Researcher: The target is a eukaryotic peptidylprolyl isomerase: MKFTTLTVGALFLVAQVMAYDAPKELIIDVISKPENCKVVTKAGDKLSMHYTGTLHKNGEQFDSSLNRAGTFDFTFGIGQVIKGWDQGLVDMCAGEKRKLTIPAELGYGGRSMGAKLPANSALVFDVELIKINGKDYKDEL

The starting antibody Fv, numbered sequentially along each chain, is: VH: QVQLVQSGAEVKKPGASVKVSCKAFGYTSTRSLIHWVRQAPGQGLEWVGWIEPSDGDTRYAQKFQGRVTMTRDTSISTAYMELSRLRSDDTAVYYCARLTFLSPFRFDSWGQGTMVTVSS VL: DIQMTQSPSSVSASVGDRVTIACQASQYIDDDLNWYQQRPGKAPQLLIYAAKRLFSGVPSRFSGSGSGTDFTLTINSLQPEDFATYYCQQDYTFPLTFGGGTKLEIK

Backbone model:
Amino acid sequence: MKFTTLTVGALFLVAQVMAYDAPKELIIDVISKPENCKVVTKAGDKLSMHYTGTLHKNGEQFDSSLNRAGTFDFTFGIGQVIKGWDQGLVDMCAGEKRKLTIPAELGYGGRSMGAKLPANSALVFDVELIKINGKDYKDEL
Amino acid sequence: QVQLVQSGAEVKKPGASVKVSCKAFGYTSTRSLIHWVRQAPGQGLEWVGWIEPSDGDTRYAQKFQGRVTMTRDTSISTAYMELSRLRSDDTAVYYCARLTFLSPFRFDSWGQGTMVTVSS
Amino acid sequence: DIQMTQSPSSVSASVGDRVTIACQASQYIDDDLNWYQQRPGKAPQLLIYAAKRLFSGVPSRFSGSGSGTDFTLTINSLQPEDFATYYCQQDYTFPLTFGGGTKLEIK
């Protein structure tokens, strides 16, 4: 008897591959950081960042600071940016790079920010922290 | 600091169109939206829509669909709102206001307002 | 659309008084609420964002509280420059909507 077991196994594998699964929680991936990191971000710090934002679902870019002169500057941890950034940039060194995977409710929620950014979009941000309070990692040395 | 400066007051007859300008001054390192909000005399604030100056993308409140057009000229850092087929109840001060993509949707910079009066 | 209801529509008060202004959303909006001050003949100016956070340069006599659907702006020890109209605004979803305003008048 030769037969039925392989067919069932193939069907289960195909079904598992077909589903998009939006992230349910913030995921923080540290891509690189300086070896001698003595100063990290805390709430109230003024941060200078580079970023590229893409949709989690299809990888399409909706925004990037790299297309403009200078960094994006803001005060961290006080609601000046989306919730996924205030939560995802904690304990970050100047010179550190991160990938943030942000569920929709920590991003723009049910708000469509134009055709490039549909409602209920999960986001991916590649970020690089350039300065904390005007100082880069070399100034810390 | 971004400063927004709007065009001067306009007096129009019913059925005409008006085009209000909003020029941005100052440095910005972030992608932003220019929102338009109006206020009829003695009344509250009403959102009209937004334009993203970098690519010209727009969104209008449903009340204004088909009558409003928002445009921009990036070479002079200026956004425009044009409202057609004016009625007497379009009489209002029209404000432009700035919101950045990464900020939670609050208006941190406002133009001085442009009074548009619609009378026969 | 999310309707924002402010109360009272107007209030008379004296310099030095404490004033509380209420704002209610027609559905849950988390802490996605902003407060604006508008002086006569001027554009609105941001006072408070994320329900309770003071915008840069706003005096500490202003405070905000609440979450969900019920929110409050409090002004402690009123000053002459505080006589203006105050608006709440939700930024939870589009369209962005404002309360009807509360006019604060000198008694």

Modeller: All structures and binding effects here are computed estimates that only experiments could confirm.

Researcher: With H: and L: marking heavy and light chains, and target residues unprefixed, what does L:Thr93 to Ala do?

Modeller: Predicted binding is about the same. This CDR-L3 threonine only grazes Gly110 and Arg111, and alanine still grazes Arg111, so little is lost. The starting design remains the parent sequence.

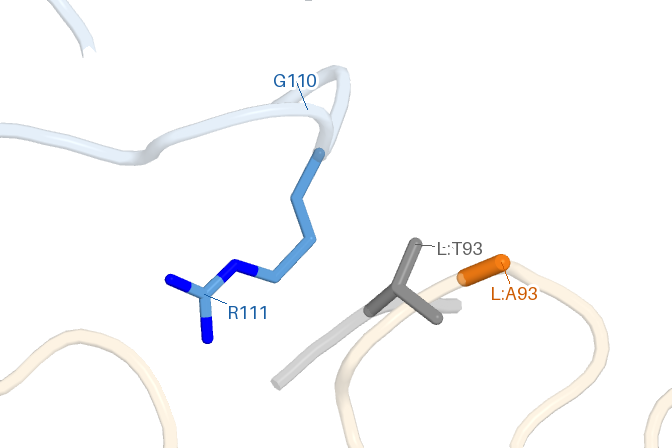
L:Thr93 to Ala, with the old side chain gray, the new one orange, and target Gly110 and Arg111 blue. The close-ups each come from a single predicted structure, whose polar contacts are dashed; a bond that most other predictions lack is treated as absent in the text.

Researcher: And L:Tyr92 to Leu, next door?

Modeller: By the model, this mutant is about as likely to bind. A faint contact with Arg111 becomes a backbone hydrogen bond, without evident benefit, so the parent sequence stays.

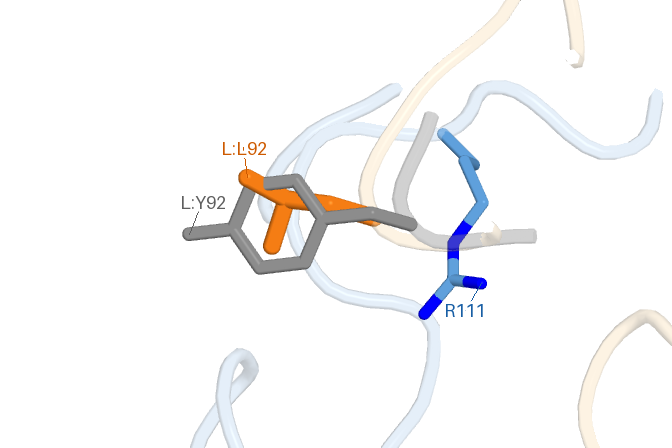
L:Tyr92 to Leu beside target Arg111.

Researcher: What about H:Pro104 to Gln, in CDR-H3?

Modeller: Predicted binding hardly changes. Proline has no consistent target contact, and glutamine only brushes Gly79, Gln80, Val81 and Lys83. The replacement is not kept.

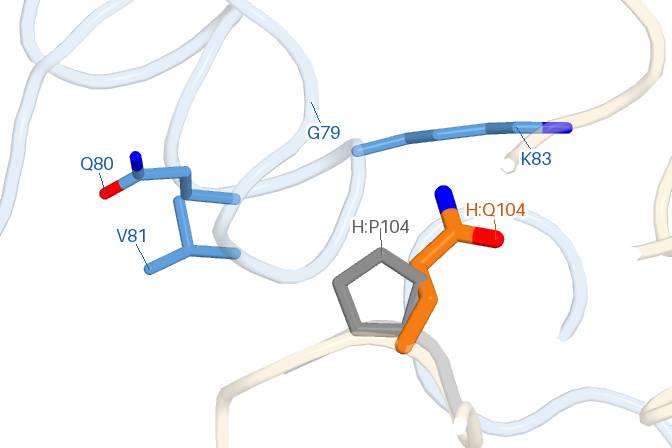
H:Pro104 to Gln with target Gly79, Gln80, Val81 and Lys83.

Researcher: Suppose H:Pro104 to Gln comes with H:Thr30 to Phe, in CDR-H1?

Modeller: Predicted binding is again level, and neither is kept. Phenylalanine rests against Phe72, as threonine does. Glutamine now hydrogen-bonds to the Val81 backbone, but H:Ser103 loses its bond to the Gln80 backbone, so gain and loss may cancel.

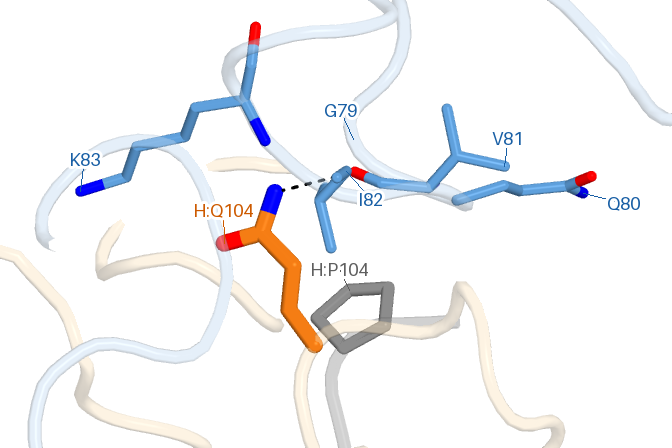
H:Pro104 to Gln along the target stretch from Gly79 to Lys83.

Researcher: How do L:Asp91 to Gly and L:Phe94 to Trp fare in CDR-L3?

Modeller: Predicted binding is stronger, and this mutant becomes the parent sequence. Glycine keeps the backbone hydrogen bond to Arg111. Phenylalanine lies against Arg111 and Met113, whereas tryptophan only skims Arg111. Elsewhere, H:Thr30 gains a hydrogen bond to Tyr51 and H:Trp50 loses its packing against Met113. These contacts do not clearly explain the gain, and neither replacement can be credited alone.

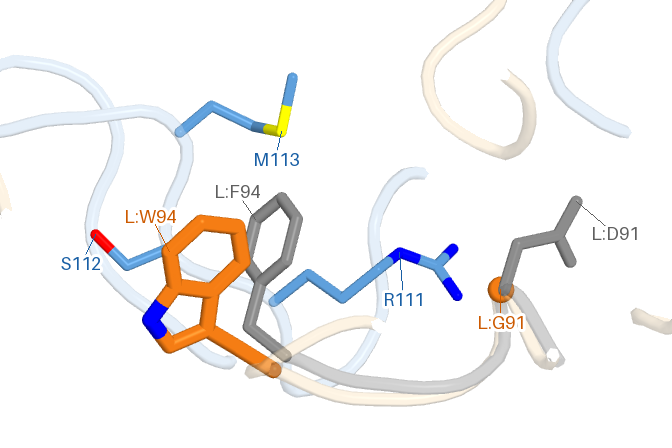
L:Asp91 to Gly and L:Phe94 to Trp near target Arg111, Ser112 and Met113.

Researcher: What happens with H:Thr30 to Glu and H:Leu102 to Tyr?

Modeller: The mutant is far less likely to bind, by the model, and is dropped. It cannot be placed reliably on the target. In the parent sequence, H:Thr30 meets Tyr51 and Phe72, while H:Leu102 of CDR-H3 nestles among Tyr51, Phe72, Trp85 and Phe125, its backbone hydrogen-bonded to that of Ile82. Tyrosine may be too large and polar for this aromatic pocket, though a new charge nearby could also hurt.

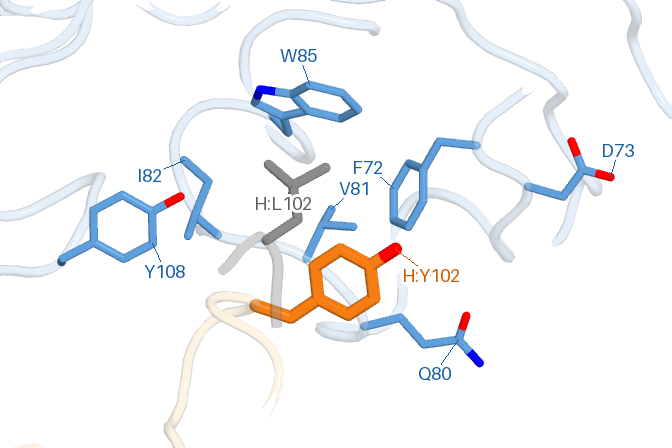
H:Leu102 to Tyr, laid onto the parent sequence's pose, with target Phe72, Ile82, Trp85 and Tyr108.

Researcher: What of H:Thr100 to Lys together with L:Thr93 to Ala?

Modeller: The model makes this mutant more likely to bind, and both replacements carry forward. Neither residue at H:100, in CDR-H3, holds a target contact, and alanine again just grazes Arg111. Elsewhere, H:Tyr27 settles against Ala69 and H:Asp57 against Ala115, suggesting an indirect effect. Alanine alone is neutral in the starting design, but that different background does not isolate the lysine.

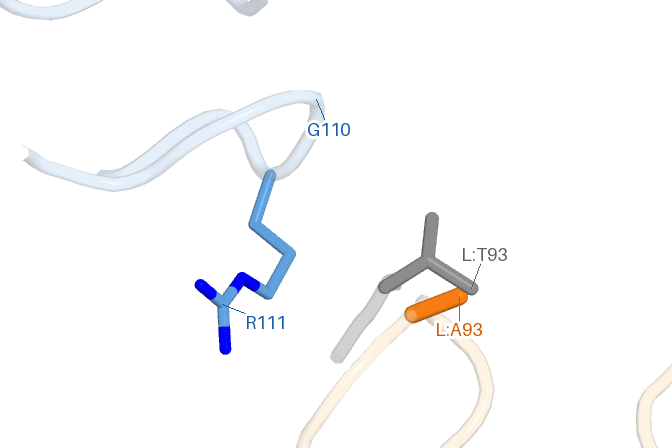
L:Thr93 to Ala beside target Gly110 and Arg111.

Researcher: And H:Leu102 to Gly with L:Tyr92 to Ile?

Modeller: Predicted binding is far weaker, with no trustworthy bound arrangement, so the parent sequence stands. Glycine would leave the aromatic pocket empty. L:Tyr92 has a backbone hydrogen bond to Arg111 at stake too, but that position's earlier tolerance of leucine makes the pocket the likelier cause.

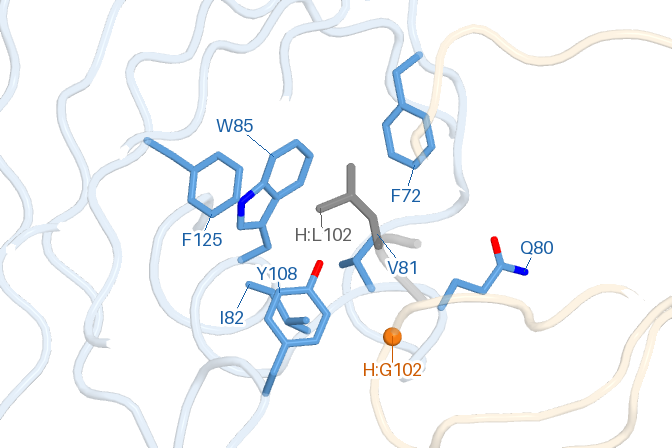
H:Leu102 to Gly, laid onto the parent sequence's pose, with target Phe72, Ile82, Trp85 and Phe125.

Researcher: In CDR-H1, what do H:Tyr27 to Trp and H:Thr30 to Gln do?

Modeller: They leave predicted binding much as it is, and are not kept. Glutamine stays against Phe72 and adds a hydrogen bond to the Asp73 backbone. Tryptophan gives up tyrosine's packing and hydrogen bond at Ala69, while H:Ser29 loses a bond to Thr71 and H:Asp57 its packing against Gly114 and Ala115. Those losses may offset the new bond.

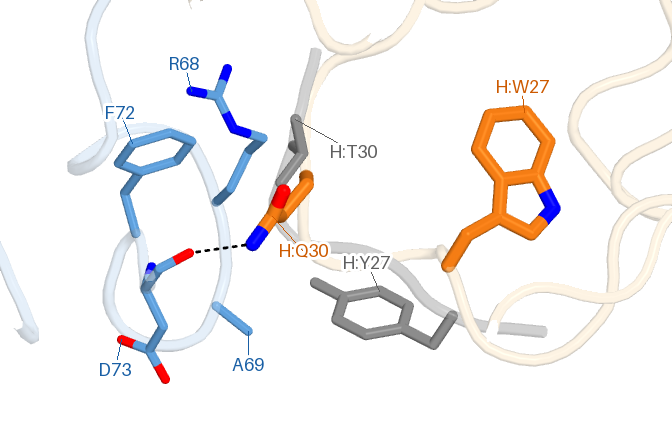
H:Tyr27 to Trp and H:Thr30 to Gln with target Arg68, Ala69, Phe72 and Asp73.

Researcher: How about L:Asp30 to Asn and L:Asp31 to His, in CDR-L1?

Modeller: Binding is predicted to be much weaker, so both aspartates stay. Each forms a salt bridge with Lys83, on a target helix, which the replacements hardly touch. H:Tyr27 and H:Ser29 also lose their holds on Ala69 and Thr71. Removing negative charge beside the lysine plausibly explains the drop.

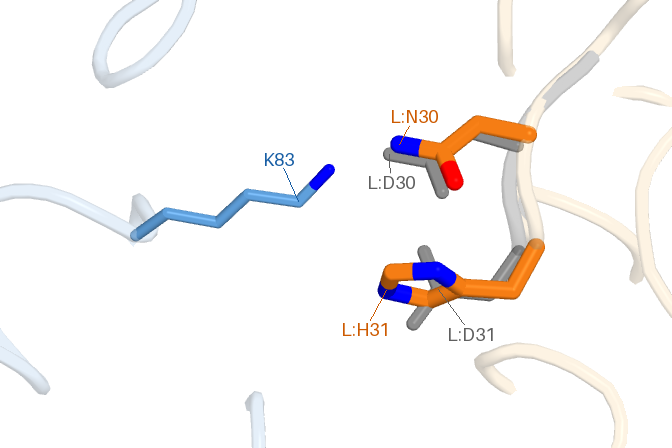
L:Asp30 to Asn and L:Asp31 to His around target Lys83.

Researcher: What follows from L:Asp32 to Glu plus L:Tyr92 to Arg?

Modeller: Stronger predicted binding makes this the parent sequence. The aspartate's salt bridge with Arg111 gives way to one between glutamate and Lys83, and arginine preserves the backbone bond to Arg111. H:Pro104 gains packing against Ile82, while H:Tyr27 releases Ala69. The longer acid may reach Lys83 more easily, but the two effects cannot be separated.

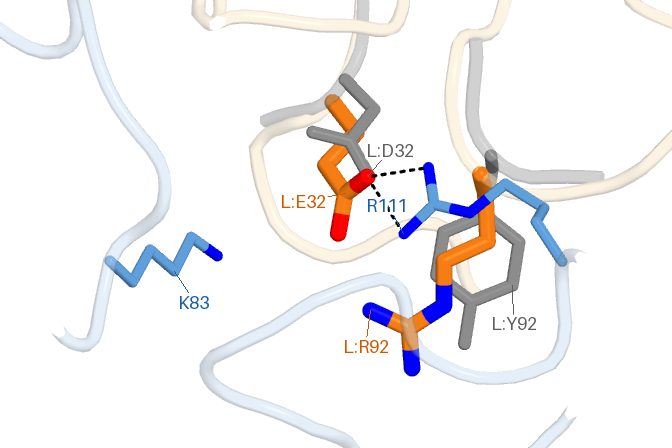
L:Asp32 to Glu and L:Tyr92 to Arg with target Lys83 and Arg111.

Researcher: And H:Arg31 to Gly with H:Phe105 to Tyr?

Modeller: By the model, this mutant is much less likely to bind, and it is discarded. In CDR-H1, arginine hydrogen-bonds to the Phe62 backbone and pairs with the charge of Asp63, which glycine merely brushes. In CDR-H3, phenylalanine presses against Arg111, while tyrosine only skims it and Gly107. A hydrogen bond to Arg68 shifts from H:Ser29 to H:Thr30. Losing the salt bridge, the ring's packing or both could be responsible.

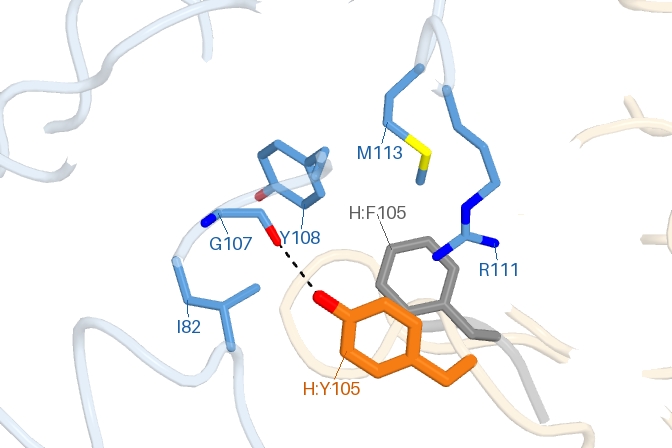
H:Phe105 to Tyr among target Ile82, Gly107, Tyr108, Arg111 and Met113.

Researcher: What about H:Ser103 to Val with L:Asp31 to Arg?

Modeller: Predicted binding weakens, so the parent sequence holds. Valine lacks the hydroxyl that bonds to the Gln80 backbone, and arginine forfeits the Lys83 salt bridge, perhaps repelled by the like charge. H:Arg31 also loses its salt bridge and H:Phe101 its packing against Phe62 and Asp63. New hydrogen bonds from H:Tyr27 and H:Thr30 apparently do not compensate.

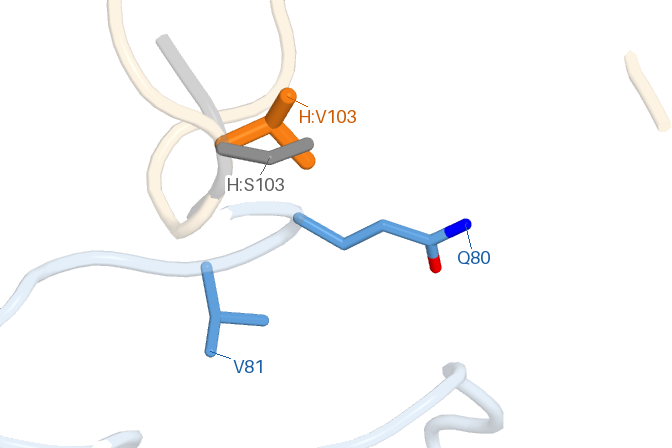
H:Ser103 to Val beside target Gln80 and Val81.

Researcher: What does H:Asp55 to Glu do in CDR-H2?

Modeller: This mutant is more likely to bind, by the model, and becomes the parent sequence. The aspartate pairs with Lys116 in the starting design but has no stable contact by this stage. Glutamate both lies against Lys116 and forms a salt bridge with it. Its extra methylene probably supplies the reach, outweighing packing lost elsewhere at Ala115, Tyr108 and Ile82.

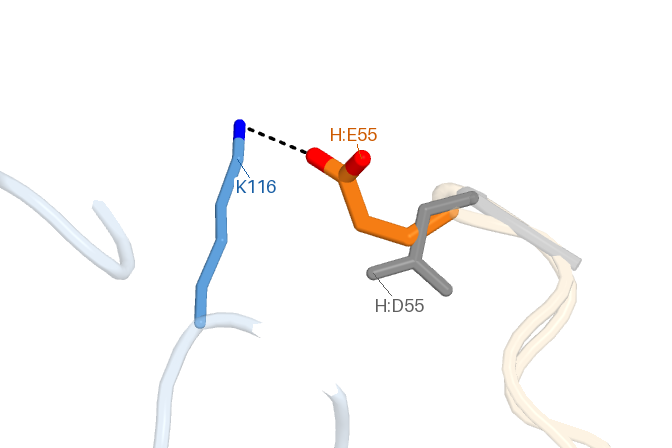
H:Asp55 to Glu beside target Lys116.

Researcher: And H:Tyr27 to His?

Modeller: There is no real change in predicted binding. Tyrosine now only grazes Thr71, and histidine has no lasting contact, so little seems at stake. Tyrosine stays.

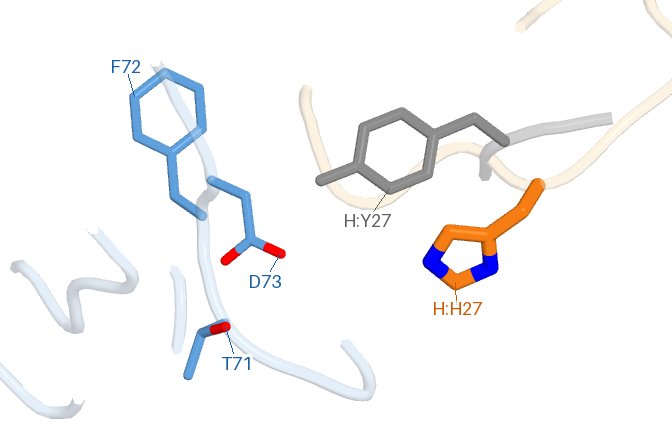
H:Tyr27 to His near target Thr71, Phe72 and Asp73.

Researcher: How do H:Ser29 to Pro and L:Arg53 to Gln fare?

Modeller: The model finds binding about equally likely, and neither is kept. Proline retains the backbone hydrogen bond to Arg68, and glutamine in CDR-L2 leans on Ile78 as arginine does, so neither contact seems to need the original side chain. H:Phe105 loses its packing against Arg111 without an evident net cost.

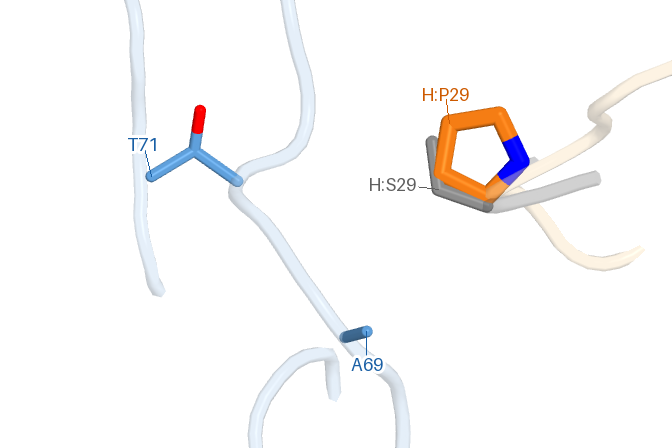
H:Ser29 to Pro near target Ala69 and Thr71.

Researcher: Which design is best overall?

Modeller: The one combining H:Asp55 to Glu, H:Thr100 to Lys, L:Asp32 to Glu, L:Asp91 to Gly, L:Tyr92 to Arg, L:Thr93 to Ala and L:Phe94 to Trp. Its predicted binding is far stronger than the starting design's, with a confidently modelled interface. Its sequence is: VH: QVQLVQSGAEVKKPGASVKVSCKAFGYTSTRSLIHWVRQAPGQGLEWVGWIEPSEGDTRYAQKFQGRVTMTRDTSISTAYMELSRLRSDDTAVYYCARLKFLSPFRFDSWGQGTMVTVSS VL: DIQMTQSPSSVSASVGDRVTIACQASQYIDDELNWYQQRPGKAPQLLIYAAKRLFSGVPSRFSGSGSGTDFTLTINSLQPEDFATYYCQQGRAWPLTFGGGTKLEIK

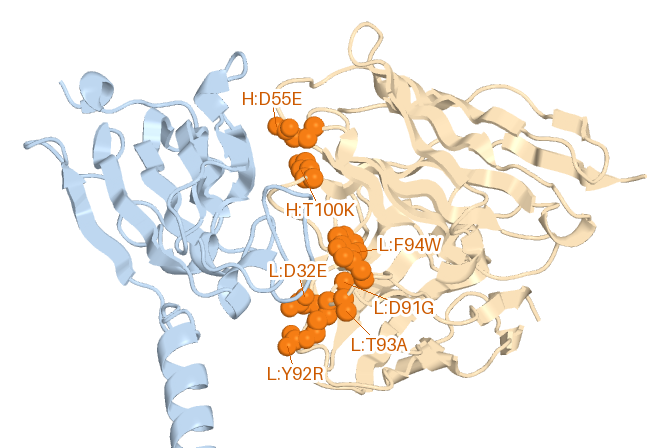
The whole final complex, with the target pale blue, the binder pale orange and side chains that differ from the start as orange spheres.

Researcher: So what does this target want from a binder?

Modeller: The predictions favor a hydrophobic CDR-H3 at the centre, with leucine at H:102 in the aromatic pocket and phenylalanine at H:101 against Phe62, Met113 and Leu117. Around it they favor complementary charges: acids at L:30 and L:31 for Lys83, glutamate at H:55 for Lys116, and probably arginine at H:31 for Asp63. Serine at H:103 and phenylalanine at H:105 seem worth retaining. CDR-L3 holds Arg111 partly through its backbone and accepts varied side chains, while replacements at H:27 offer little.

The predictions argue against emptying or crowding the pocket, and against neutralizing or reversing the charges facing Lys83. Among the gains and losses, only glutamate at H:55 is isolated by a single replacement, so the other preferences are inferences from contacts and paired changes.